# Fitting a Nanobody to an Hsp90 Activator-Like Protein

A lone tryptophan sits on a strand of our target site, in a patch assembled from strands, loops and a stretch of helix. It belongs to the Activator of Hsp90 ATPase homologue 1/2-like C-terminal domain-containing protein of *Planctobacterium marinum*, and the binder is a 114-residue nanobody. Every structure and binding outcome here is computed, and nothing has been measured.

Target sequence: MLHFALEGTFNDNVDNLFSAWHEPKKLINWFNLNDLVIGQIMSDFRVGGKFRFHLYDVAGESHILMGEYMDIQPNTRLQFSWQWVGEPHLSEVEVLFDDVDARTTNIQLIHSGFDDEEDKVLHHQAWLGCLDRLVLASR

Starting nanobody: QVQLVESGGGLVQVGGSLRLSCVVSGSISSAYLYGWYRQAPGKRREMVADITSGGRTKYAGSVKGRFTISRDNAKKTSYLQMNNVKPEDTGVYYCRLKGFPSYWGQGTQVTVSS

This is the structural model for those sequences.
Amino acid sequence: MLHFALEGTFNDNVDNLFSAWHEPKKLINWFNLNDLVIGQIMSDFRVGGKFRFHLYDVAGESHILMGEYMDIQPNTRLQFSWQWVGEPHLSEVEVLFDDVDARTTNIQLIHSGFDDEEDKVLHHQAWLGCLDRLVLASR
Amino acid sequence: QVQLVESGGGLVQVGGSLRLSCVVSGSISSAYLYGWYRQAPGKRREMVADITSGGRTKYAGSVKGRFTISRDNAKKTSYLQMNNVKPEDTGVYYCRLKGFPSYWGQGTQVTVSS
Repeated sequence: MLHFALEGTFNDNVDNLFSAWHEPKKLINWFNLNDLVIGQIMSDFRVGGKFRFHLYDVAGESHILMGEYMDIQPNTRLQFSWQWVGEPHLSEVEVLFDDVDARTTNIQLIHSGFDDEEDKVLHHQAWLGCLDRLVLASR
Repeated sequence: QVQLVESGGGLVQVGGSLRLSCVVSGSISSAYLYGWYRQAPGKRREMVADITSGGRTKYAGSVKGRFTISRDNAKKTSYLQMNNVKPEDTGVYYCRLKGFPSYWGQGTQVTVSS
């Protein structure tokens, strides 16, 4: 099983950053994956709850990302499954929040469960761009 | 819009051969990989083969030595040559453009009969 990990330091408090990962009005501002732009967000934010994110490509076609929240520890940890609708493979994302101080939070993201190196590399690149947008949104 | 259309499926006898084609329409990057996947009734869709833009290939162990993937970049087409087919090769075969995002065809049925 293939995986990757990313880390980043964000100039915002842990409350704001944690909420950005689950509040639709915040997600809409940063959660783009490569050229896919997030548009519709349906989410039941609880353990066992499911989400469906509609991301639109440059041609305007919808690609739906779905998952289930597996663990929610406020301001500390978020874990959810990751599957594109129409594709057979399911992977897993873990996000760890480290409350450094009132203006600084460290985030570690681990995306695991890839059975294909090319899919892992593509998701790694998508997450780098996505987290860069979160940095800008959290200023 | 990017569309993938598979063709060439059908009935083939054990030990026989079949060639599948996947034609891509719409604008895509030449860096996309082509893949072929299959799904038998009641089973998960599995990778069969893929090929990079540079021509490097990868095969599932169950088809290595029997199946060959190829691509024609000018025609935006991928081929899957299936030789010495077995009953376990029965299923719906899907063409995939591997990228971000990925694109899938509608599938073509292959049935291996004794």

Residues are numbered sequentially along each chain, without an antibody numbering scheme. Mutations are always in the binder, and each variant is compared with the parent sequence, meaning the best design so far.

## 1. Leu33Ile, Gly99Tyr and Pro101Phe

Does this triple variant retain less affinity for the target than the starting nanobody?

Prediction: No, it is expected to hold far more.

The starting design has no reliable docking position, but this variant finds one. In CDR3, Tyr99 hydrogen-bonds to the target's Asn34 and Asp35 and rests against Asp35, Leu36 and Leu122. Binder Phe101 meets target Leu36, His63, Trp84 and Glu87, while Ile33 in CDR1 leans on target Glu118.

The new rings plausibly supply surface that glycine and proline lack, though this variant cannot apportion the credit. All three mutations carry forward.

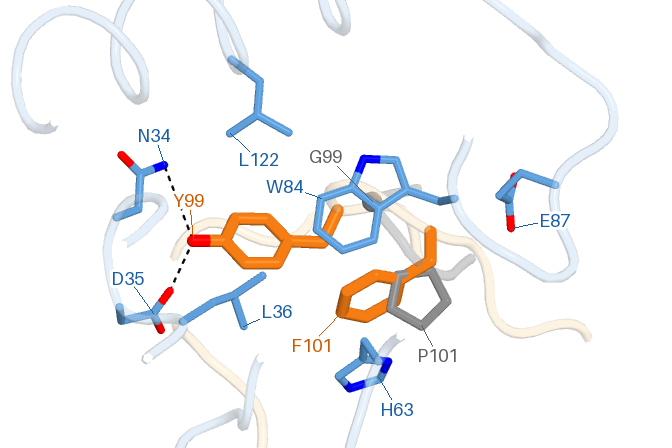
Pro101Phe and Gly99Tyr, with the old binder laid onto the new pose: old side chains gray, new ones orange, and target residues including Asn34, Leu36 and Trp84 blue. Here and below, any dashes link polar atoms that lie close in one sampled model; the text counts only contacts that most of the models share.

## 2. Ala31Ile

Does Ala31Ile weaken or strengthen the binder's grip on the target?

Prediction: It strengthens the modelled grip.

Ala31 in CDR1 has no lasting contact, whereas the longer isoleucine just brushes target Leu122. In CDR2, Arg56 also gains a salt bridge to target Glu118, so some of the benefit may be indirect. Ile31 joins the parent sequence.

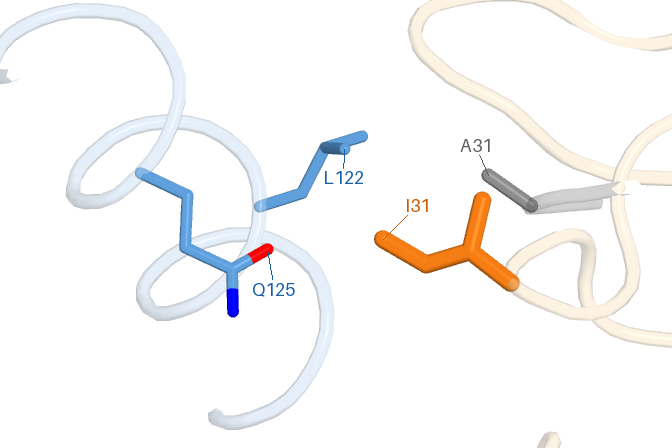
Ala31Ile with the target's Leu122 and Gln125.

## 3. Ile33Ser, Arg56Tyr and Phe100Tyr

Do these mutations make the nanobody less effective at binding?

Prediction: Yes, it is predicted to be far less effective.

In the parent, Ile33 and Arg56 both engage target Glu118, and Phe100 in CDR3 nestles among target Leu33, Leu36, Trp84, Leu122, His123 and Ala126. The variant no longer docks convincingly. Lost packing, lost charge or a hydroxyl in greasy surroundings could each be responsible. The parent stays.

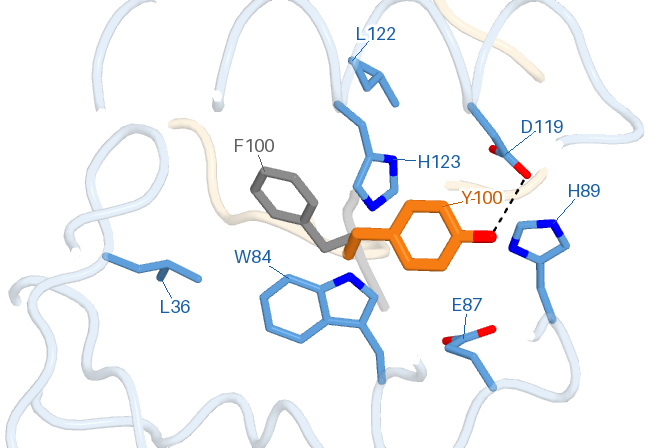
Phe100Tyr with target residues including Leu36, Trp84, Leu122 and His123.

## 4. Arg56Glu

Does Arg56Glu disrupt the binder's association with the target?

Prediction: Yes, the computed association is weaker.

The salt bridge to target Glu118 gives way to negative charges side by side, which probably repel. Binder Lys58 also loses its bridge to target Asp116, and Tyr99 its hydrogen bond to target Asn34. Arginine is retained.

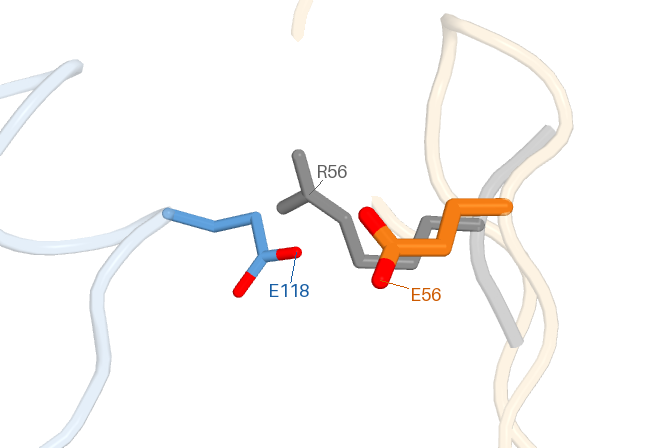
Arg56Glu with the target's Glu118.

## 5. Phe101Ile

Does Phe101Ile give better affinity than the parent sequence has?

Prediction: No, the predicted affinity is far poorer.

Phenylalanine lies against the target's Leu36, His63, Trp84 and Glu87, and with isoleucine no dependable complex emerges. Both residues are hydrophobic, which suggests that the ring's reach and flat face matter. Phe101 remains.

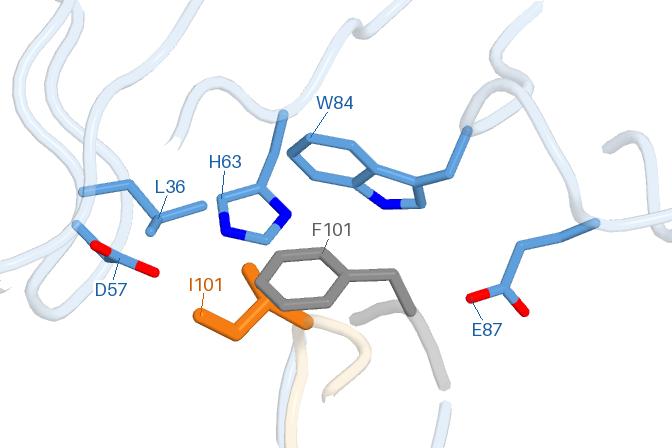
Phe101Ile with target Leu36, Asp57, His63, Trp84 and Glu87.

## 6. Tyr99Thr, Phe101Tyr and Tyr103Phe

Does this CDR3 variant retain less affinity than the parent sequence?

Prediction: Yes, it is expected to retain far less.

Threonine removes the ring that rests on target Leu36 and Leu122, and position 101 gains a hydroxyl where the parent meets target His63 and Trp84. Position 103, which only grazes target Asp57, Glu61 and His63, loses its hydroxyl. The binder's placement becomes uncertain, with no single mutation identifiable as the cause, and none is kept.

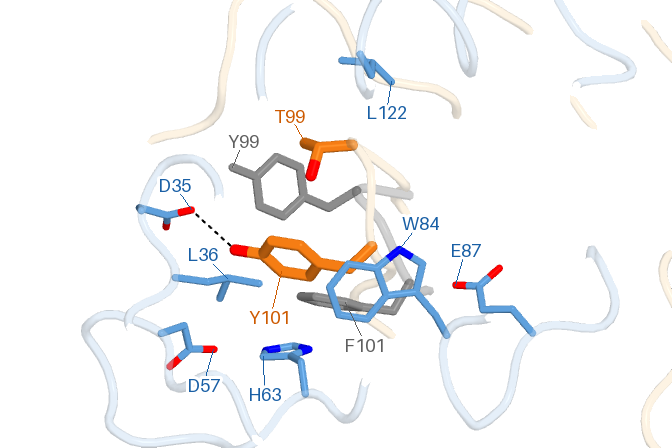
Phe101Tyr and Tyr99Thr with target residues including Asp35, Leu36, His63 and Trp84.

## 7. Ser102Gly

Does Ser102Gly loosen or tighten the binder's hold?

Prediction: It loosens the modelled hold.

Ser102 in CDR3 hydrogen-bonds to target Glu87 through both backbone and side chain. Glycine keeps only the backbone bond and may also make the loop floppier. Binder Ile31 settles more closely against target Leu122, apparently without making up the difference. Serine stays.

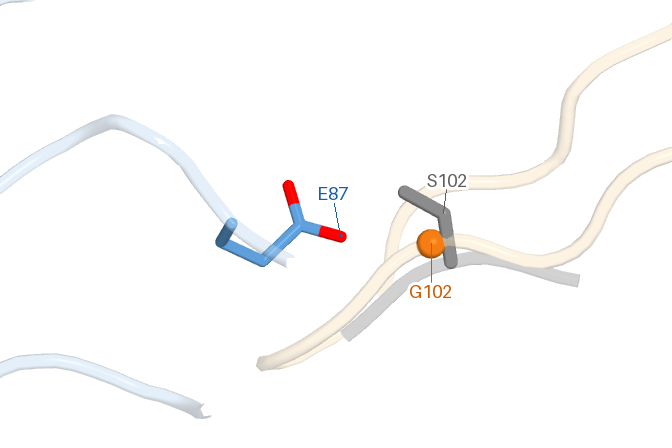
Ser102Gly with the target's Glu87.

## 8. Phe100Arg

Does Phe100Arg render the binder less effective?

Prediction: Yes, its computed binding is far less effective.

Phe100 occupies a largely nonpolar pocket that includes the target's Leu33, Leu36, Trp84 and Leu122. Burying a charge there is probably costly, however acidic the nearby surface, and the variant finds no trustworthy binding position. The parent is unchanged.

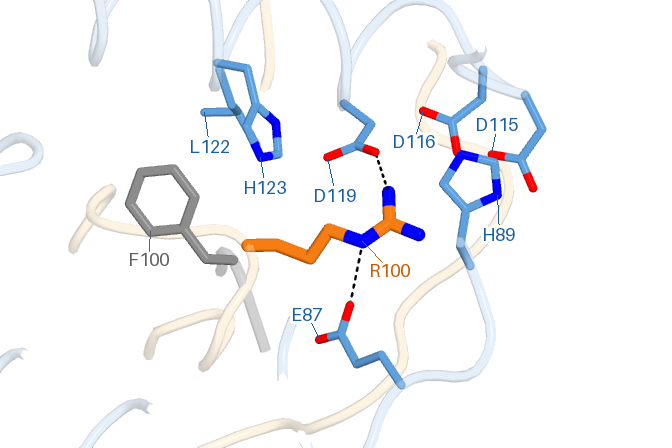
Phe100Arg with target residues including Glu87, Asp116, Asp119 and His123.

## 9. Tyr99Ala

Does Tyr99Ala disrupt association with the target?

Prediction: Yes, the predicted association is severely disrupted.

Alanine has neither tyrosine's hydroxyl nor its ring. The parent's hydrogen bonds to target Asn34 and Asp35 and its packing against Leu36 and Leu122 give way to an uncertain complex. Tyr99 appears to be an anchor, and it is kept.

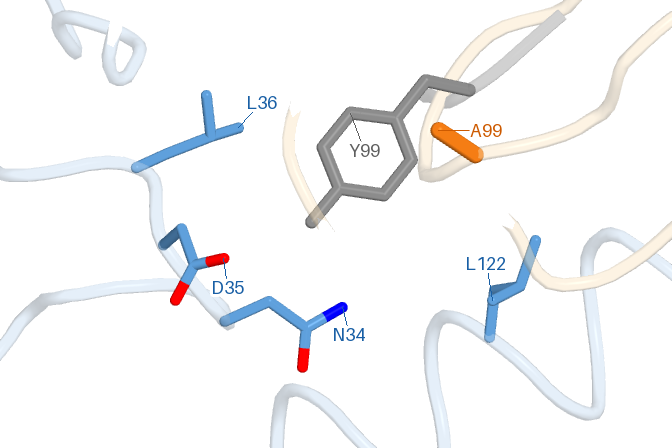
Tyr99Ala with target Asn34, Asp35, Leu36 and Leu122.

## 10. Tyr99Ile, Phe100Trp and Tyr103Asn

Does this combination improve on the parent sequence's affinity?

Prediction: No, the expected affinity is far poorer.

The variant cannot be placed reliably. Isoleucine's side chain cannot hydrogen-bond to target Asn34 or Asp35, tryptophan may crowd the pocket beside target Trp84, and asparagine may fall short of target Asp57 and Glu61. These effects are entangled, so Phe100Trp cannot be judged alone. All three are dropped.

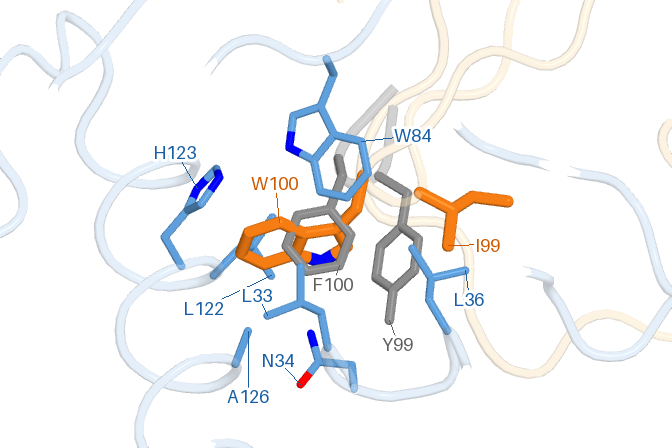
Phe100Trp and Tyr99Ile with target residues including Leu33, Asn34, Trp84 and Leu122.

## 11. Phe100Asn

Does the Phe100Asn variant keep less affinity than its parent?

Prediction: Yes, it is computed to keep far less.

A small polar amide replaces the ring that lies among the target's Leu33, Leu36, Trp84 and Leu122, and no credible docking results. Asparagine is neutral, so the likely trouble is an underfilled pocket and unsatisfied polar atoms. Phe100 stays.

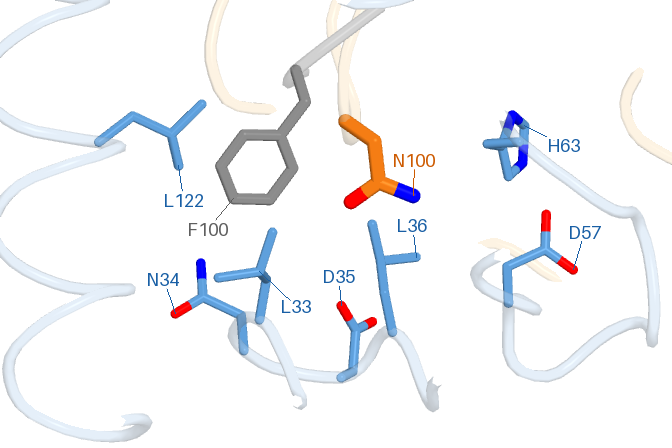
Phe100Asn, laid onto the parent's pose, with target residues including Leu33, Leu36 and Leu122.

## 12. Phe101Val

Does Phe101Val weaken or strengthen the grip?

Prediction: It greatly weakens the modelled grip.

Valine still touches target Leu36, His63 and Trp84, but it misses Glu87 and the nanobody shifts. Binder Tyr32 picks up target Asp116 and Glu118, while binder Ile33, Thr52 and Arg56 lose their packing or salt bridge with Glu118. A shorter side chain seems to keep its local contacts at the expense of other loops. The parent stands.

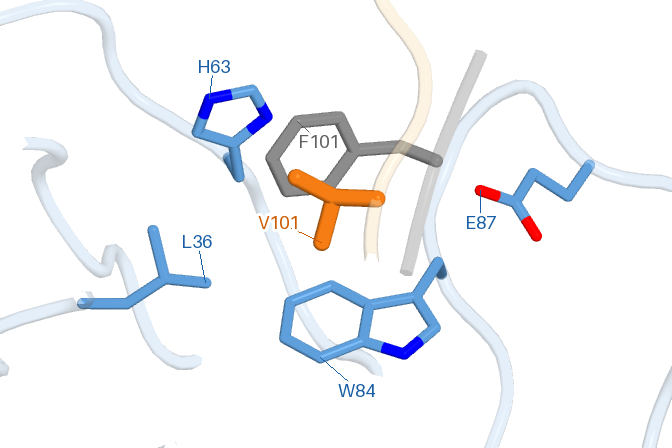
Phe101Val with target Leu36, His63, Trp84 and Glu87.

## 13. Phe100Tyr

Does Phe100Tyr alone make the binder less effective?

Prediction: Yes, predicted binding is far less effective.

Tyrosine keeps most of the pocket contacts but loses target Ala126. It gains a hydrogen bond to target Asn34, while binder Tyr99 loses its own bond to that residue. These modest changes do not fully explain so large a drop, though the cost of burying a hydroxyl may contribute. Phenylalanine is retained.

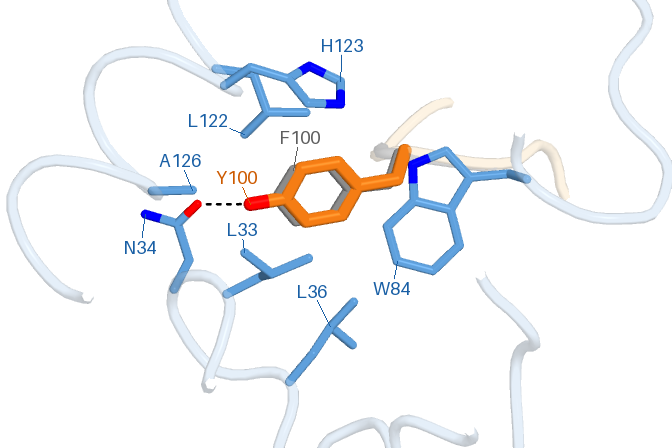
Phe100Tyr with target residues including Asn34, Trp84, His123 and Ala126.

## 14. Phe101Pro

Does Phe101Pro disrupt the association?

Prediction: Yes, the computed association is badly disrupted.

Restoring the original proline removes the ring from target Leu36, His63, Trp84 and Glu87, and it also constrains the backbone. Docking becomes unreliable even with Ile33 and Tyr99 present, which implies that Phe101 contributes to the first variant's gain. The reversal is discarded.

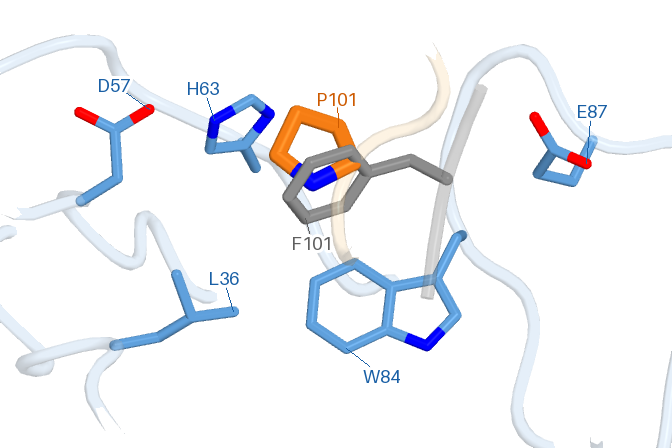
Phe101Pro, laid onto the parent's pose, with target residues including Leu36, His63 and Trp84.

## 15. Tyr103Leu

Does Tyr103Leu give better affinity than the parent sequence?

Prediction: No, the expected affinity is poorer.

Tyr103 only skims the target's Asp57, Glu61 and His63, and leucine makes no consistent contact at all. Tyrosine's length and polar tip probably suit this polar edge better, so even a light touch may count. Tyr103 remains.

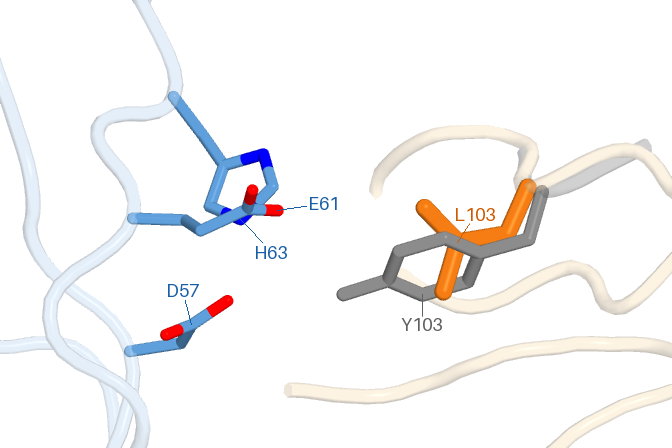
Tyr103Leu with target Asp57, Glu61 and His63.

## 16. Tyr103Arg

Does the Tyr103Arg variant retain less affinity than the parent sequence?

Prediction: Yes, it is predicted to retain less.

Arginine turns tyrosine's glancing contacts into salt bridges with target Asp57 and Glu61 and a hydrogen bond to His63. That looks favorable, so the contacts do not explain the result. Stripping water from a flexible, charged side chain and fixing it in place may cost more than it returns. Tyrosine stays.

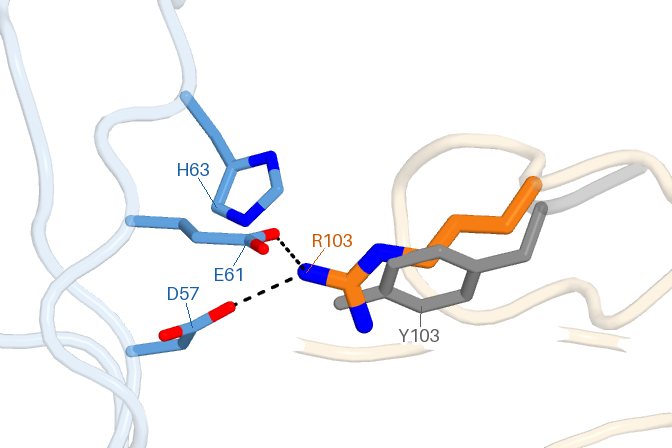
Tyr103Arg with target Asp57, Glu61 and His63.

## 17. Lys58Arg

Does Lys58Arg weaken or strengthen the binder's grip?

Prediction: It strengthens the modelled grip.

Lys58 in CDR2 forms a salt bridge with target Asp116. Arginine preserves it and also lies against target Glu118, plausibly because its longer side chain and broad tip cover more of the acidic patch. The mutation is kept.

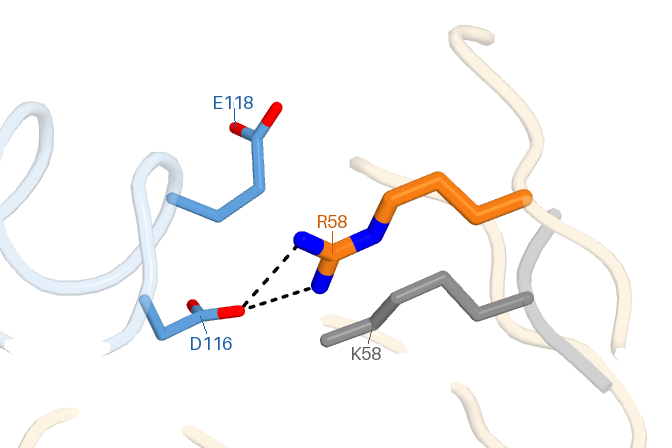
Lys58Arg with the target's Asp116 and Glu118.

## What this target wants from a binder

The best design overall is variant 17, carrying Ala31Ile, Leu33Ile, Lys58Arg, Gly99Tyr and Pro101Phe. Its interface is confidently modelled, and it is predicted to bind far better than the start.

Final sequence: QVQLVESGGGLVQVGGSLRLSCVVSGSISSIYIYGWYRQAPGKRREMVADITSGGRTRYAGSVKGRFTISRDNAKKTSYLQMNNVKPEDTGVYYCRLKYFFSYWGQGTQVTVSS

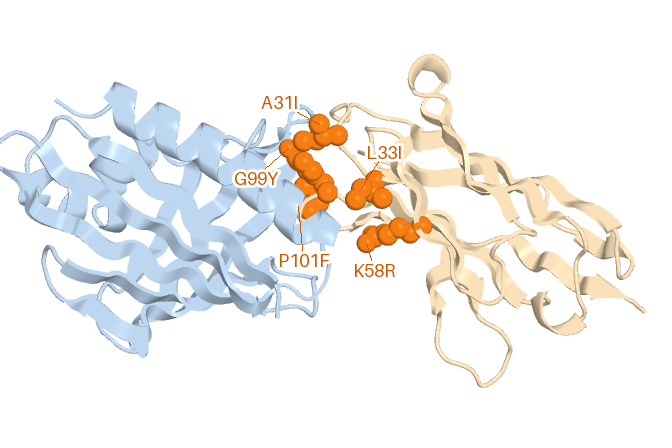
The final complex, with the target pale blue, the binder pale orange and side chains that differ from the start as orange spheres.

The predictions favor an aromatic core in CDR3. Tyr99 offers a ring for target Leu36 and Leu122 along with hydrogen bonds to Asn34 and Asp35. Position 100 favors phenylalanine in the leucine-rich pocket beside target Trp84, and position 101 favors another against target Leu36, His63 and Glu87.

Around that core, they favor positive charges facing the target's acids: binder Arg56 with Glu118, and Arg58 with Asp116. Binder Arg96 and Lys98 also pair with target Glu87 and Asp119, respectively, although no variant tests them.

Supporting positions do best with a serine at 102, bonding to target Glu87, and a tyrosine at 103, which in the final model hydrogen-bonds to target Asp57 and Glu61. Binder Ile31 ends up against target Asn34, with Ile33 and Thr52 against target Glu118.

The predictions argue against trimming Tyr99 to alanine, adding polarity or charge at 100, trading the ring at 101 for a smaller aliphatic residue, removing the serine side chain at 102, or placing an acid at 56. They also caution against chasing extra polar contacts: Phe100Tyr gains a hydrogen bond and Tyr103Arg gains salt bridges, yet both are predicted to bind less well.